Nanobody variants against a death domain-containing protein

The starting design was a 120-residue nanobody seated on a largely helical face of its target, a death domain-containing protein.

Target sequence: MIGYLSERENVIEQIDVICLRLFDTWCETRSVTSLAYLMHCWPLIDSTTNALRRLGETMRELRRNHADQIDEYDFRALCEVADLIDELTLPRTVRLIAVAAEVPH

Starting nanobody: QVQLVESGGGMVQPGGSLRLSCAASGFTSDRSWMSWVRRAPGKGPEWVSYIILKIDFSIYADSVKGRFTISRDNAKNTLYLQMNSLKPEDTALYYCARRDEETSRGPTYWGQGTQVTVSS

This is the structural model for those sequences.
């Protein structure tokens, strides 16, 4: 088996690609509030669970506190980052419960 | 071809000041950030400050906010960190760092570091 990428490493790479896209977009638009949120927790110096949780919490705060400054495309990107981080950091039991709550009968 | 060289470290008493310099060469764009990172003995790296080059916007860690100032001189392609009101916990090896602008997978470039020691 030549070269493999762990599922965790692939997810972290996806998170990093999204964050880089947001960084570039917000530099072009001079969205300094959004950049300040992002750059307090990114780039990830290491890929510890605590570093990932801080990134996710910060992106949720940005969405909640400044939704009026974030267009639909960037808002969806922030949601995607949060979901990818949850995949890496939440116990399976917690994720299964959250999915059930989102799709009631 | 890419090179970052730090200087200006030294030994100072608590409450003292130092100014660190980072000479950068071989970079072709300002679409990225530059930063100061520090590493205390036996500890992992800690981001100290960023400057987002394109928009000239600076961000600081809470532990240094109000005491440290990041700046740059574009003509000299040099990054600075002015450190005031230094404390013993600021003792560390300070690195200048810059990201490869073309991909998220590109390496972060680091200098060799300059030592800052704050003690009586």
């Amino acid at each position: 088996m030549i070269g493999y990428l762990s599922e965790r490493e692939n997810v972290i790479e996806q998170i990093d690609v999204i964050c880089l896209r947001l960084f570039d977009t917000w530099c072009e638009t001079r969205s300094v509030t959004s950049l300040a949120y992002l750059m307090h927790c990114w780039p990830l110096i290491d890929s510890t669970t605590n570093a990932l949780r801080r990134l996710g919490e910060t992106m949720r705060e940005l969405r909640r506190n400044h939704a009026d400054q974030i267009d639909e495309y960037d808002f969806r990107a922030l949601c995607e980052v949060a979901d990818l981080i949850d995949e890496l950091t939440l116990p399976r039991t917690v994720r299964l419960i959250a999915v059930a709550a989102e799709v009631p009968h | 071809q890419v090179q970052l060289v730090e200087s200006g470290g030294g030994m100072v008493q608590p409450g003292g000041s130092l100014r660190l310099s980072c000479a950068a060469s071989g970079f072709t764009s300002d679409r990225s950030w530059m930063s100061w990172v520090r590493r205390a003995p036996g500890k992992g790296p800690e981001w100290v400050s960023y400057i987002i080059l394109k928009i000239d916007f600076s961000i600081y860690a809470d532990s240094v906010k109000g005491r440290f100032t990041i700046s740059r001189d574009n003509a000299k392609n040099t990054l600075y960190l002015q450190m005031n009101s230094l404390k013993p916990e600021d003792t560390a090896l300070y690195y200048c760092a810059r990201r490869d602008e073309e991909t998220s997978r590109g390496p972060t470039y680091w200098g060799q570091g300059t030592q800052v020691t704050v003690s009586s």

Residues are numbered sequentially along each chain, without an antibody scheme. The binder's Trp33 in CDR1 and Tyr50, Ile52, Phe57 and Ile59 in CDR2 covered a hydrophobic patch formed by target Phe23, Val32, Leu35, Ala36, Met39 and Pro43. The framework met the target loop at Pro43 and Ile45, while CDR3 lay against target Glu13, Asp16 and Leu20. All structures and binding effects here were computed and would need confirming by experiment. Each mutant was made from the best design so far, called the parent.

With serine in place of Lys54 and glutamine in place of Ile55, binding was predicted to weaken. In the parent's CDR2, Lys54 formed a salt bridge with target Glu28, and Ile55 rested against target Cys27 and Arg30. The mutant could not be placed reliably, so the loss of charge or hydrophobic surface was only a possible cause.

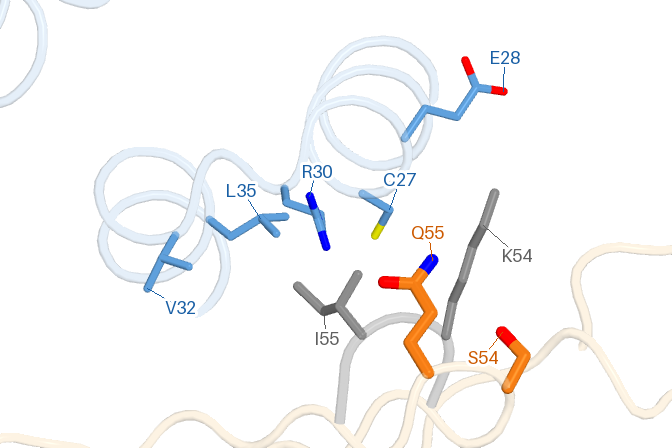
Serine in place of Lys54 and glutamine in place of Ile55 near target Cys27, Glu28 and Arg30, with old side chains gray, new ones orange and target residues blue. Only one of the repeated predictions is pictured each time, with dashes for its possible hydrogen bonds; the text follows the consensus of the predictions, so the two can differ.

Against the parent, arginine in place of Ser32 won by a wide margin on predicted binding. The CDR1 serine had made no lasting contact, whereas arginine lay along target Leu20 and Phe23 and paired with Asp24. Its long stem and charged tip seemed well matched to a hydrophobic surface edged by an acid. Binder Arg99 also gained a salt bridge to target Asp16. This mutant became the parent.

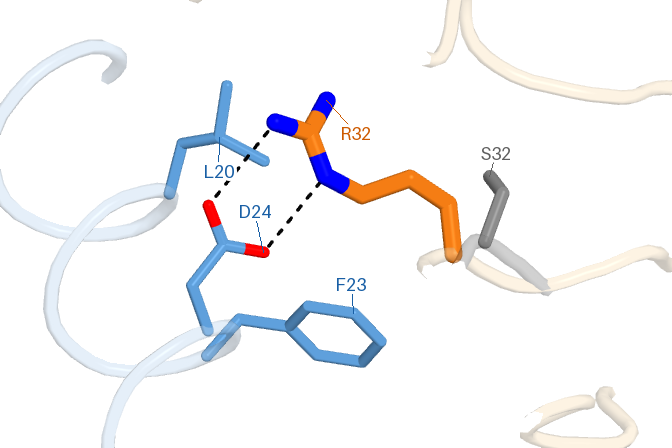
Arginine in place of Ser32, beside target Leu20, Phe23 and Asp24.

Following the introduction of isoleucine in place of Trp33 and lysine in place of Arg105, the modelled complex was far less stable. Trp33 had spanned target Phe23, Met39, Trp42 and Pro43, and Arg105 in CDR3 had paired with target Glu13. No dependable pose emerged. Since lysine kept the charge, losing the broad aromatic ring was the likelier cause, though neither mutation was tested alone.

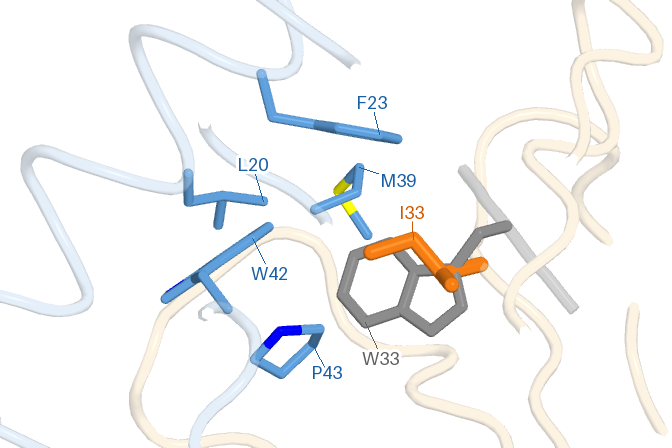
Isoleucine in place of Trp33, with target Phe23, Met39, Trp42 and Pro43.

When the binder carried phenylalanine in place of Tyr50 and arginine in place of Ile55, predicted binding fell sharply. Tyr50 had touched target Met39 and Pro43, and Ile55 had touched target Arg30. A new positive charge beside Arg30 could have been repelled, but the mutant's placement was too uncertain to separate this from the change at position 50.

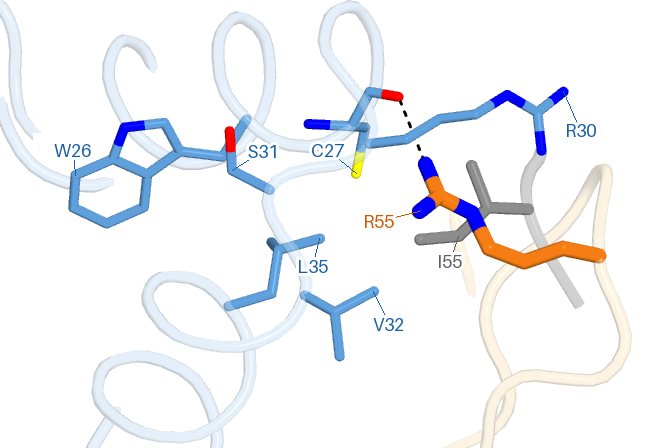
Arginine in place of Ile55, near target Cys27, Arg30 and Val32.

Compared with the parent, proline in place of Arg31 and glycine in place of Arg105 came out ahead on computed binding. Arg31 in CDR1 had only grazed target Phe23 and Asp24, and proline made no steady contact. Glycine gave up the salt bridge to target Glu13 and just brushed Leu20, against which binder Arg99 now settled. The loops may have fitted better, although the contacts did not clearly explain the gain. Both mutations were carried forward.

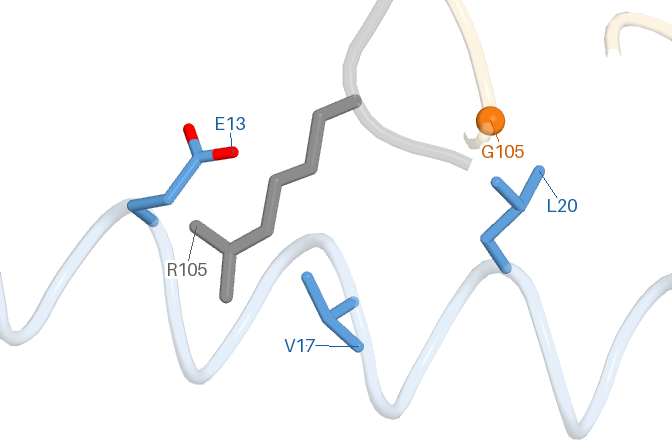
Glycine in place of Arg105, with target Glu13, Val17 and Leu20.

With methionine in place of Arg32 and isoleucine in place of Trp33, the complex was predicted to be much less stable. Methionine still covered target Leu20 and Phe23 but could not form the salt bridge to Asp24. Isoleucine kept tryptophan's partners and added target Trp42. Binder Tyr50 lost target Pro43, and binder Arg99 traded target Leu20 for Pro43. Hydrophobic contact alone apparently could not replace the charge, the large ring or both.

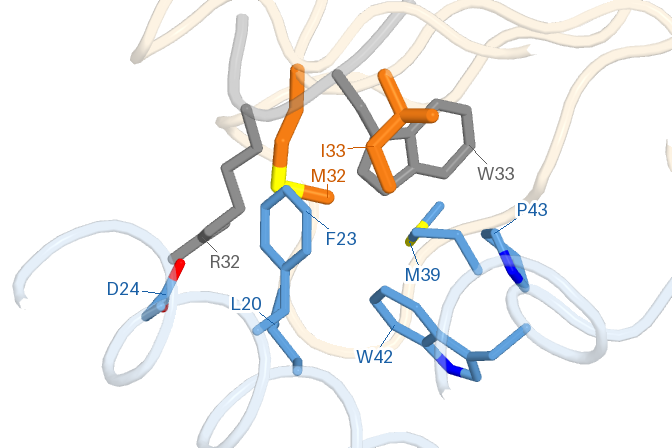
Methionine in place of Arg32 and isoleucine in place of Trp33, near target Phe23, Asp24 and Met39.

Once leucine was introduced in place of Phe57 and arginine in place of Gly105, binding was expected to weaken. Leucine held target Val32 but lost Ala36, while arginine restored the salt bridge to target Glu13 and touched Val17. Regaining an ion pair was thus no guarantee of improvement, perhaps because CDR3 sat better without a long side chain there.

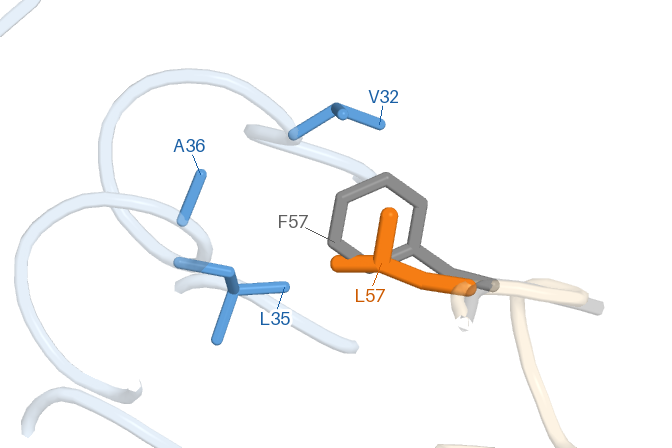
Leucine in place of Phe57, beside target Val32, Leu35 and Ala36.

Against the parent, proline in place of Leu53 and leucine in place of Ile59 won on predicted binding. Neither residue at position 53 engaged the target, and Leu59 kept target Met39 while giving up Ala36 and His40. In the framework, Pro45 gained target Asp46 and Trp110 gained target Ile45, suggesting that the altered CDR2 let the nanobody settle against the target loop. The pair entered the parent, their separate effects unknown.

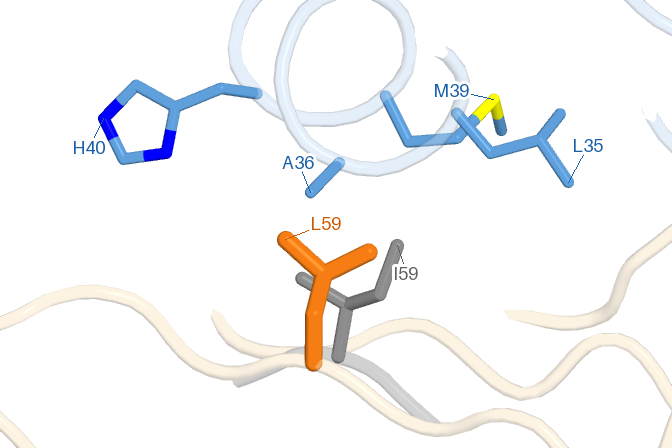
Leucine in place of Ile59, with target Ala36, Met39 and His40.

After leucine was put in place of Phe57 and isoleucine in place of Thr108, the modelled complex was about equally stable. Phe57 had touched only target Val32 in this parent, and leucine added Leu35. In CDR3, isoleucine firmed up a glancing contact with target Pro43. The extra packing brought no evident benefit, and the parent stayed.

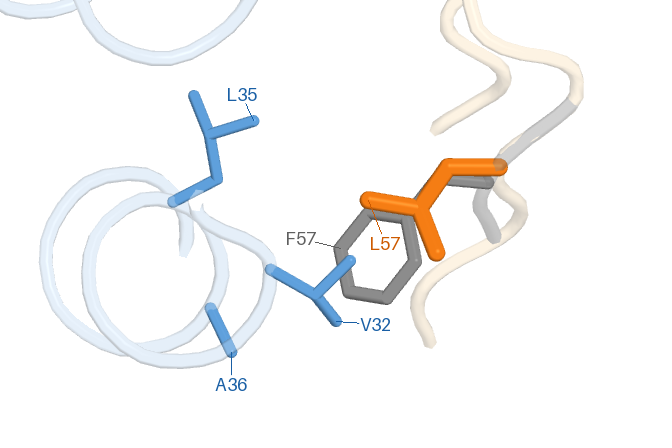
Leucine in place of Phe57, near target Val32, Leu35 and Ala36.

With threonine in place of Ser58, predicted binding stayed about the same. Neither side chain at this CDR2 position held a contact with the target, which probably explained why an added methyl group mattered little, although neighbouring Leu59 picked up target His40.

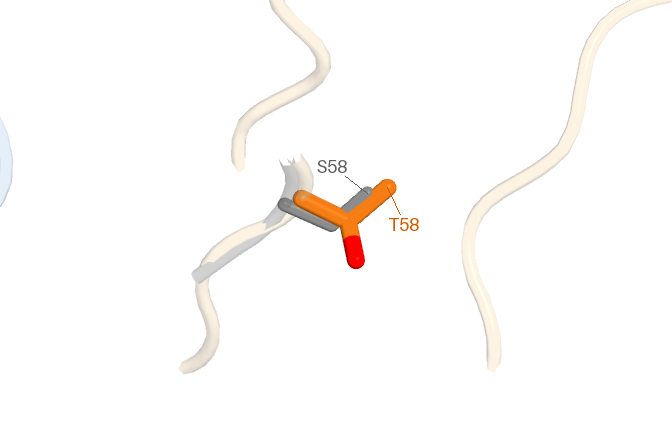
Threonine in place of Ser58, with no target residue close enough to draw.

Set against the parent, asparagine in place of Arg99 lost on computed binding. The CDR3 arginine had paired with target Asp16 and leaned on Leu20, and the shorter, neutral asparagine did neither. The framework contacts from Pro45 to target Asp46 and from Trp110 to target Ile45 also disappeared. This single mutation suggested that arginine's reach and charge helped seat the binder.

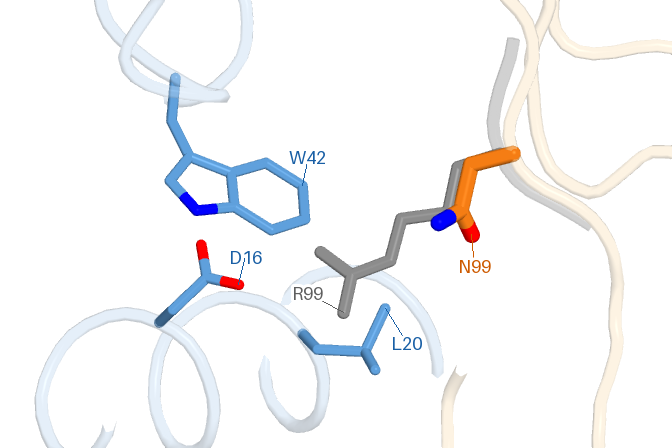
Asparagine in place of Arg99, with target Asp16, Leu20 and Trp42.

Following a change to leucine in place of Ile52 and valine in place of Lys54, the predicted complex was less stable. Leucine met target Phe23 and Leu35 as isoleucine had. Valine lost the salt bridge to target Glu28 and only skimmed Arg30, and binder Pro45 left target Asp46. Either the altered branching at 52 or the valine at 54 could have been responsible.

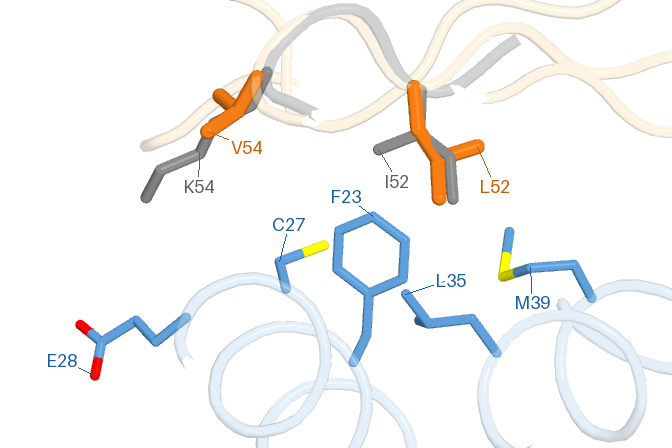
Leucine in place of Ile52 and valine in place of Lys54, near target Phe23, Glu28 and Leu35.

When arginine stood in place of Lys54, binding was expected to remain much the same. Here too the bridge to target Glu28 gave way to a faint contact with Arg30, and binder Pro45 lost target Asp46. Those contacts therefore looked dispensable, pointing to Leu52 or the loss of positive charge as the trouble in the previous mutant.

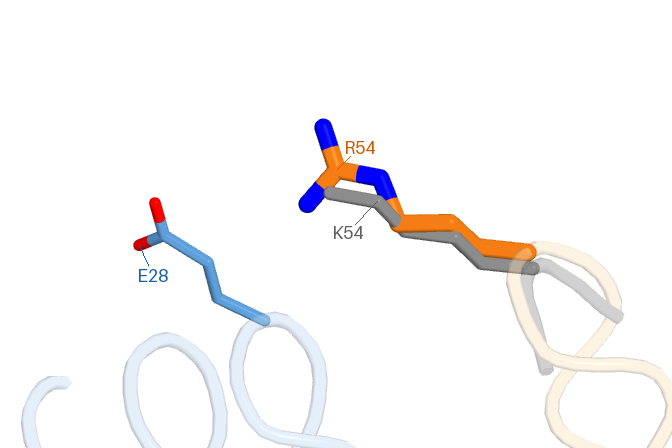
Arginine in place of Lys54, beside target Glu28.

Against the parent, threonine in place of Phe57 roughly tied on predicted binding. Threonine gave up the ring's contact with target Val32, and binder Ile52 lost target Leu35. This edge of the hydrophobic patch appeared to contribute little.

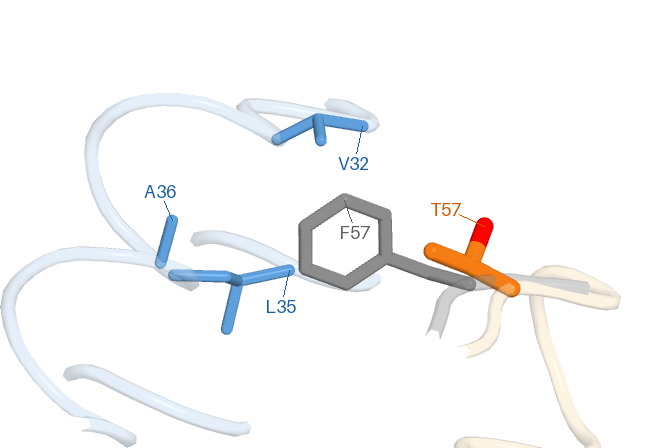
Threonine in place of Phe57, with target Val32, Leu35 and Ala36.

With tyrosine in place of Phe57, the computed complex was about as stable as before. The ring still rested on target Val32, and the added hydroxyl found no partner. Phenylalanine was retained.

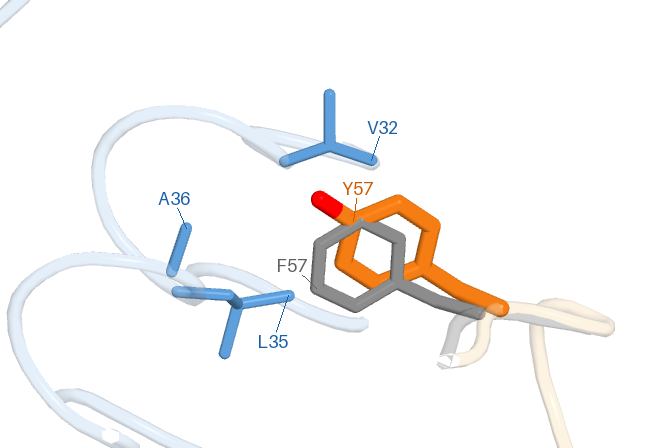
Tyrosine in place of Phe57, with target Val32, Leu35 and Ala36.

When methionine was introduced in place of both Ile52 and Gly105, binding was predicted to weaken greatly. Met52 kept target Phe23 and Leu35 and added Met39. Met105 reached target Glu13 and Val17, where glycine had only brushed Leu20, while binder Pro45 lost target Asp46. The longer, flexible side chains may have crowded the interface, but the contacts did not show which was at fault.

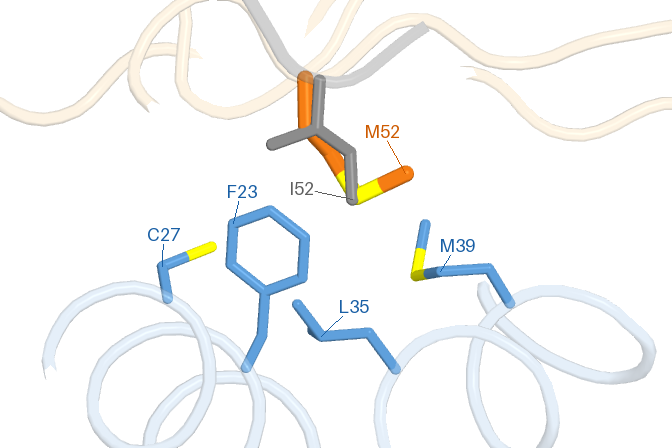
Methionine in place of Ile52, among target Phe23, Cys27, Leu35 and Met39.

Compared with the parent, proline in place of Arg32 lost heavily on modelled binding. Proline kept target Phe23 but surrendered Leu20 and the salt bridge to Asp24. This fitted the earlier gain from arginine, although proline may also have strained the CDR1 backbone.

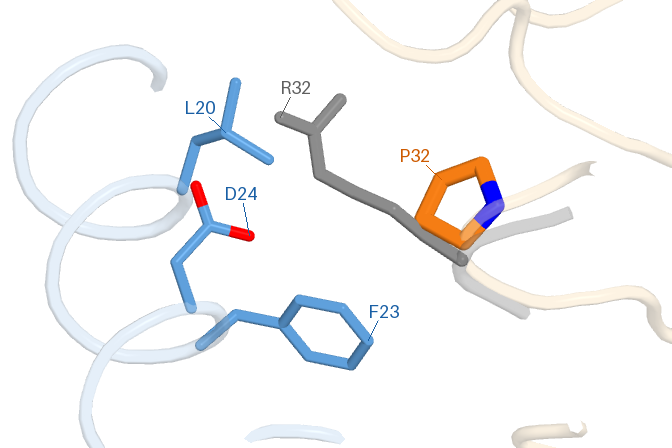
Proline in place of Arg32, beside target Leu20, Phe23 and Asp24.

Following the introduction of alanine in place of Tyr50 and leucine in place of Phe57, the complex was predicted to be about equally stable. Tyr50 had hydrogen-bonded to the backbone of target Met39 and Trp42 and pressed against Met39 and Pro43, whereas alanine scarcely reached Met39. Leucine again added target Leu35 to Val32. The contacts did not explain why removing tyrosine cost so little, and the parent was kept.

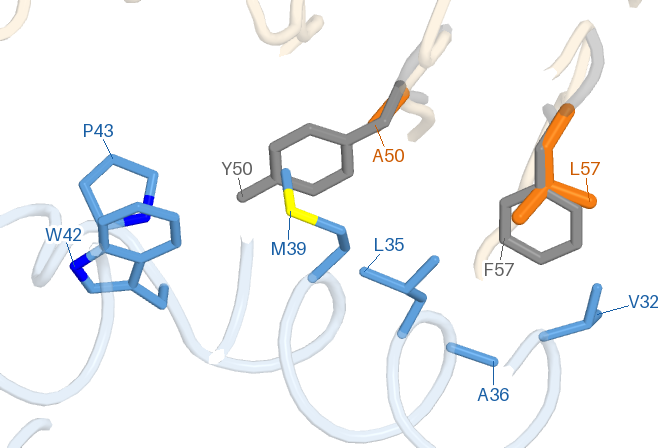
Alanine in place of Tyr50 and leucine in place of Phe57, near target Val32, Leu35, Met39 and Pro43.

The best design overall carried Pro31, Arg32, Pro53, Leu59 and Gly105. Its interface was modelled with confidence, and its predicted binding was far better than that of the start.

Final nanobody: QVQLVESGGGMVQPGGSLRLSCAASGFTSDPRWMSWVRRAPGKGPEWVSYIIPKIDFSLYADSVKGRFTISRDNAKNTLYLQMNSLKPEDTALYYCARRDEETSGGPTYWGQGTQVTVSS

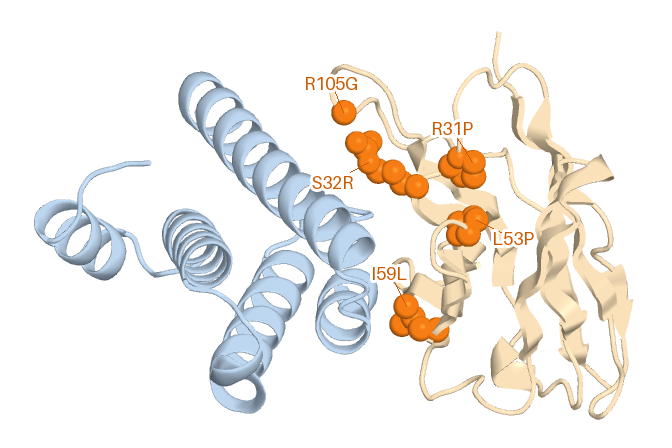
The whole final complex, with the target pale blue, the binder pale orange and side chains that differ from the start as orange spheres.

The predictions favored a binder with long, positively charged side chains facing the target's acidic helix surface: Arg32 across target Leu20 and Phe23 to Asp24, and Arg99 between target Asp16 and Leu20. These had the clearest support, from single mutations. Paired mutations suggested keeping a large aromatic at binder position 33 over target Phe23, Met39 and Pro43, isoleucine at binder positions 52 and 55, and glycine at 105. Binder Pro31 was favored together with Gly105, and Pro53 together with Leu59. Framework Val37, Pro45, Trp47 and Trp110 surrounded target Ile45 but were never varied.

Binder position 57 accepted aromatic, aliphatic and small polar residues, 54 accepted arginine, 58 accepted threonine, and 50 accepted alanine alongside Leu57. The predictions argued against removing Arg32 or Arg99 and, less certainly, against shrinking Trp33, reshaping Ile52, putting a polar or positive residue at 55 beside target Arg30, or adding a long side chain at 105 merely to gain contacts.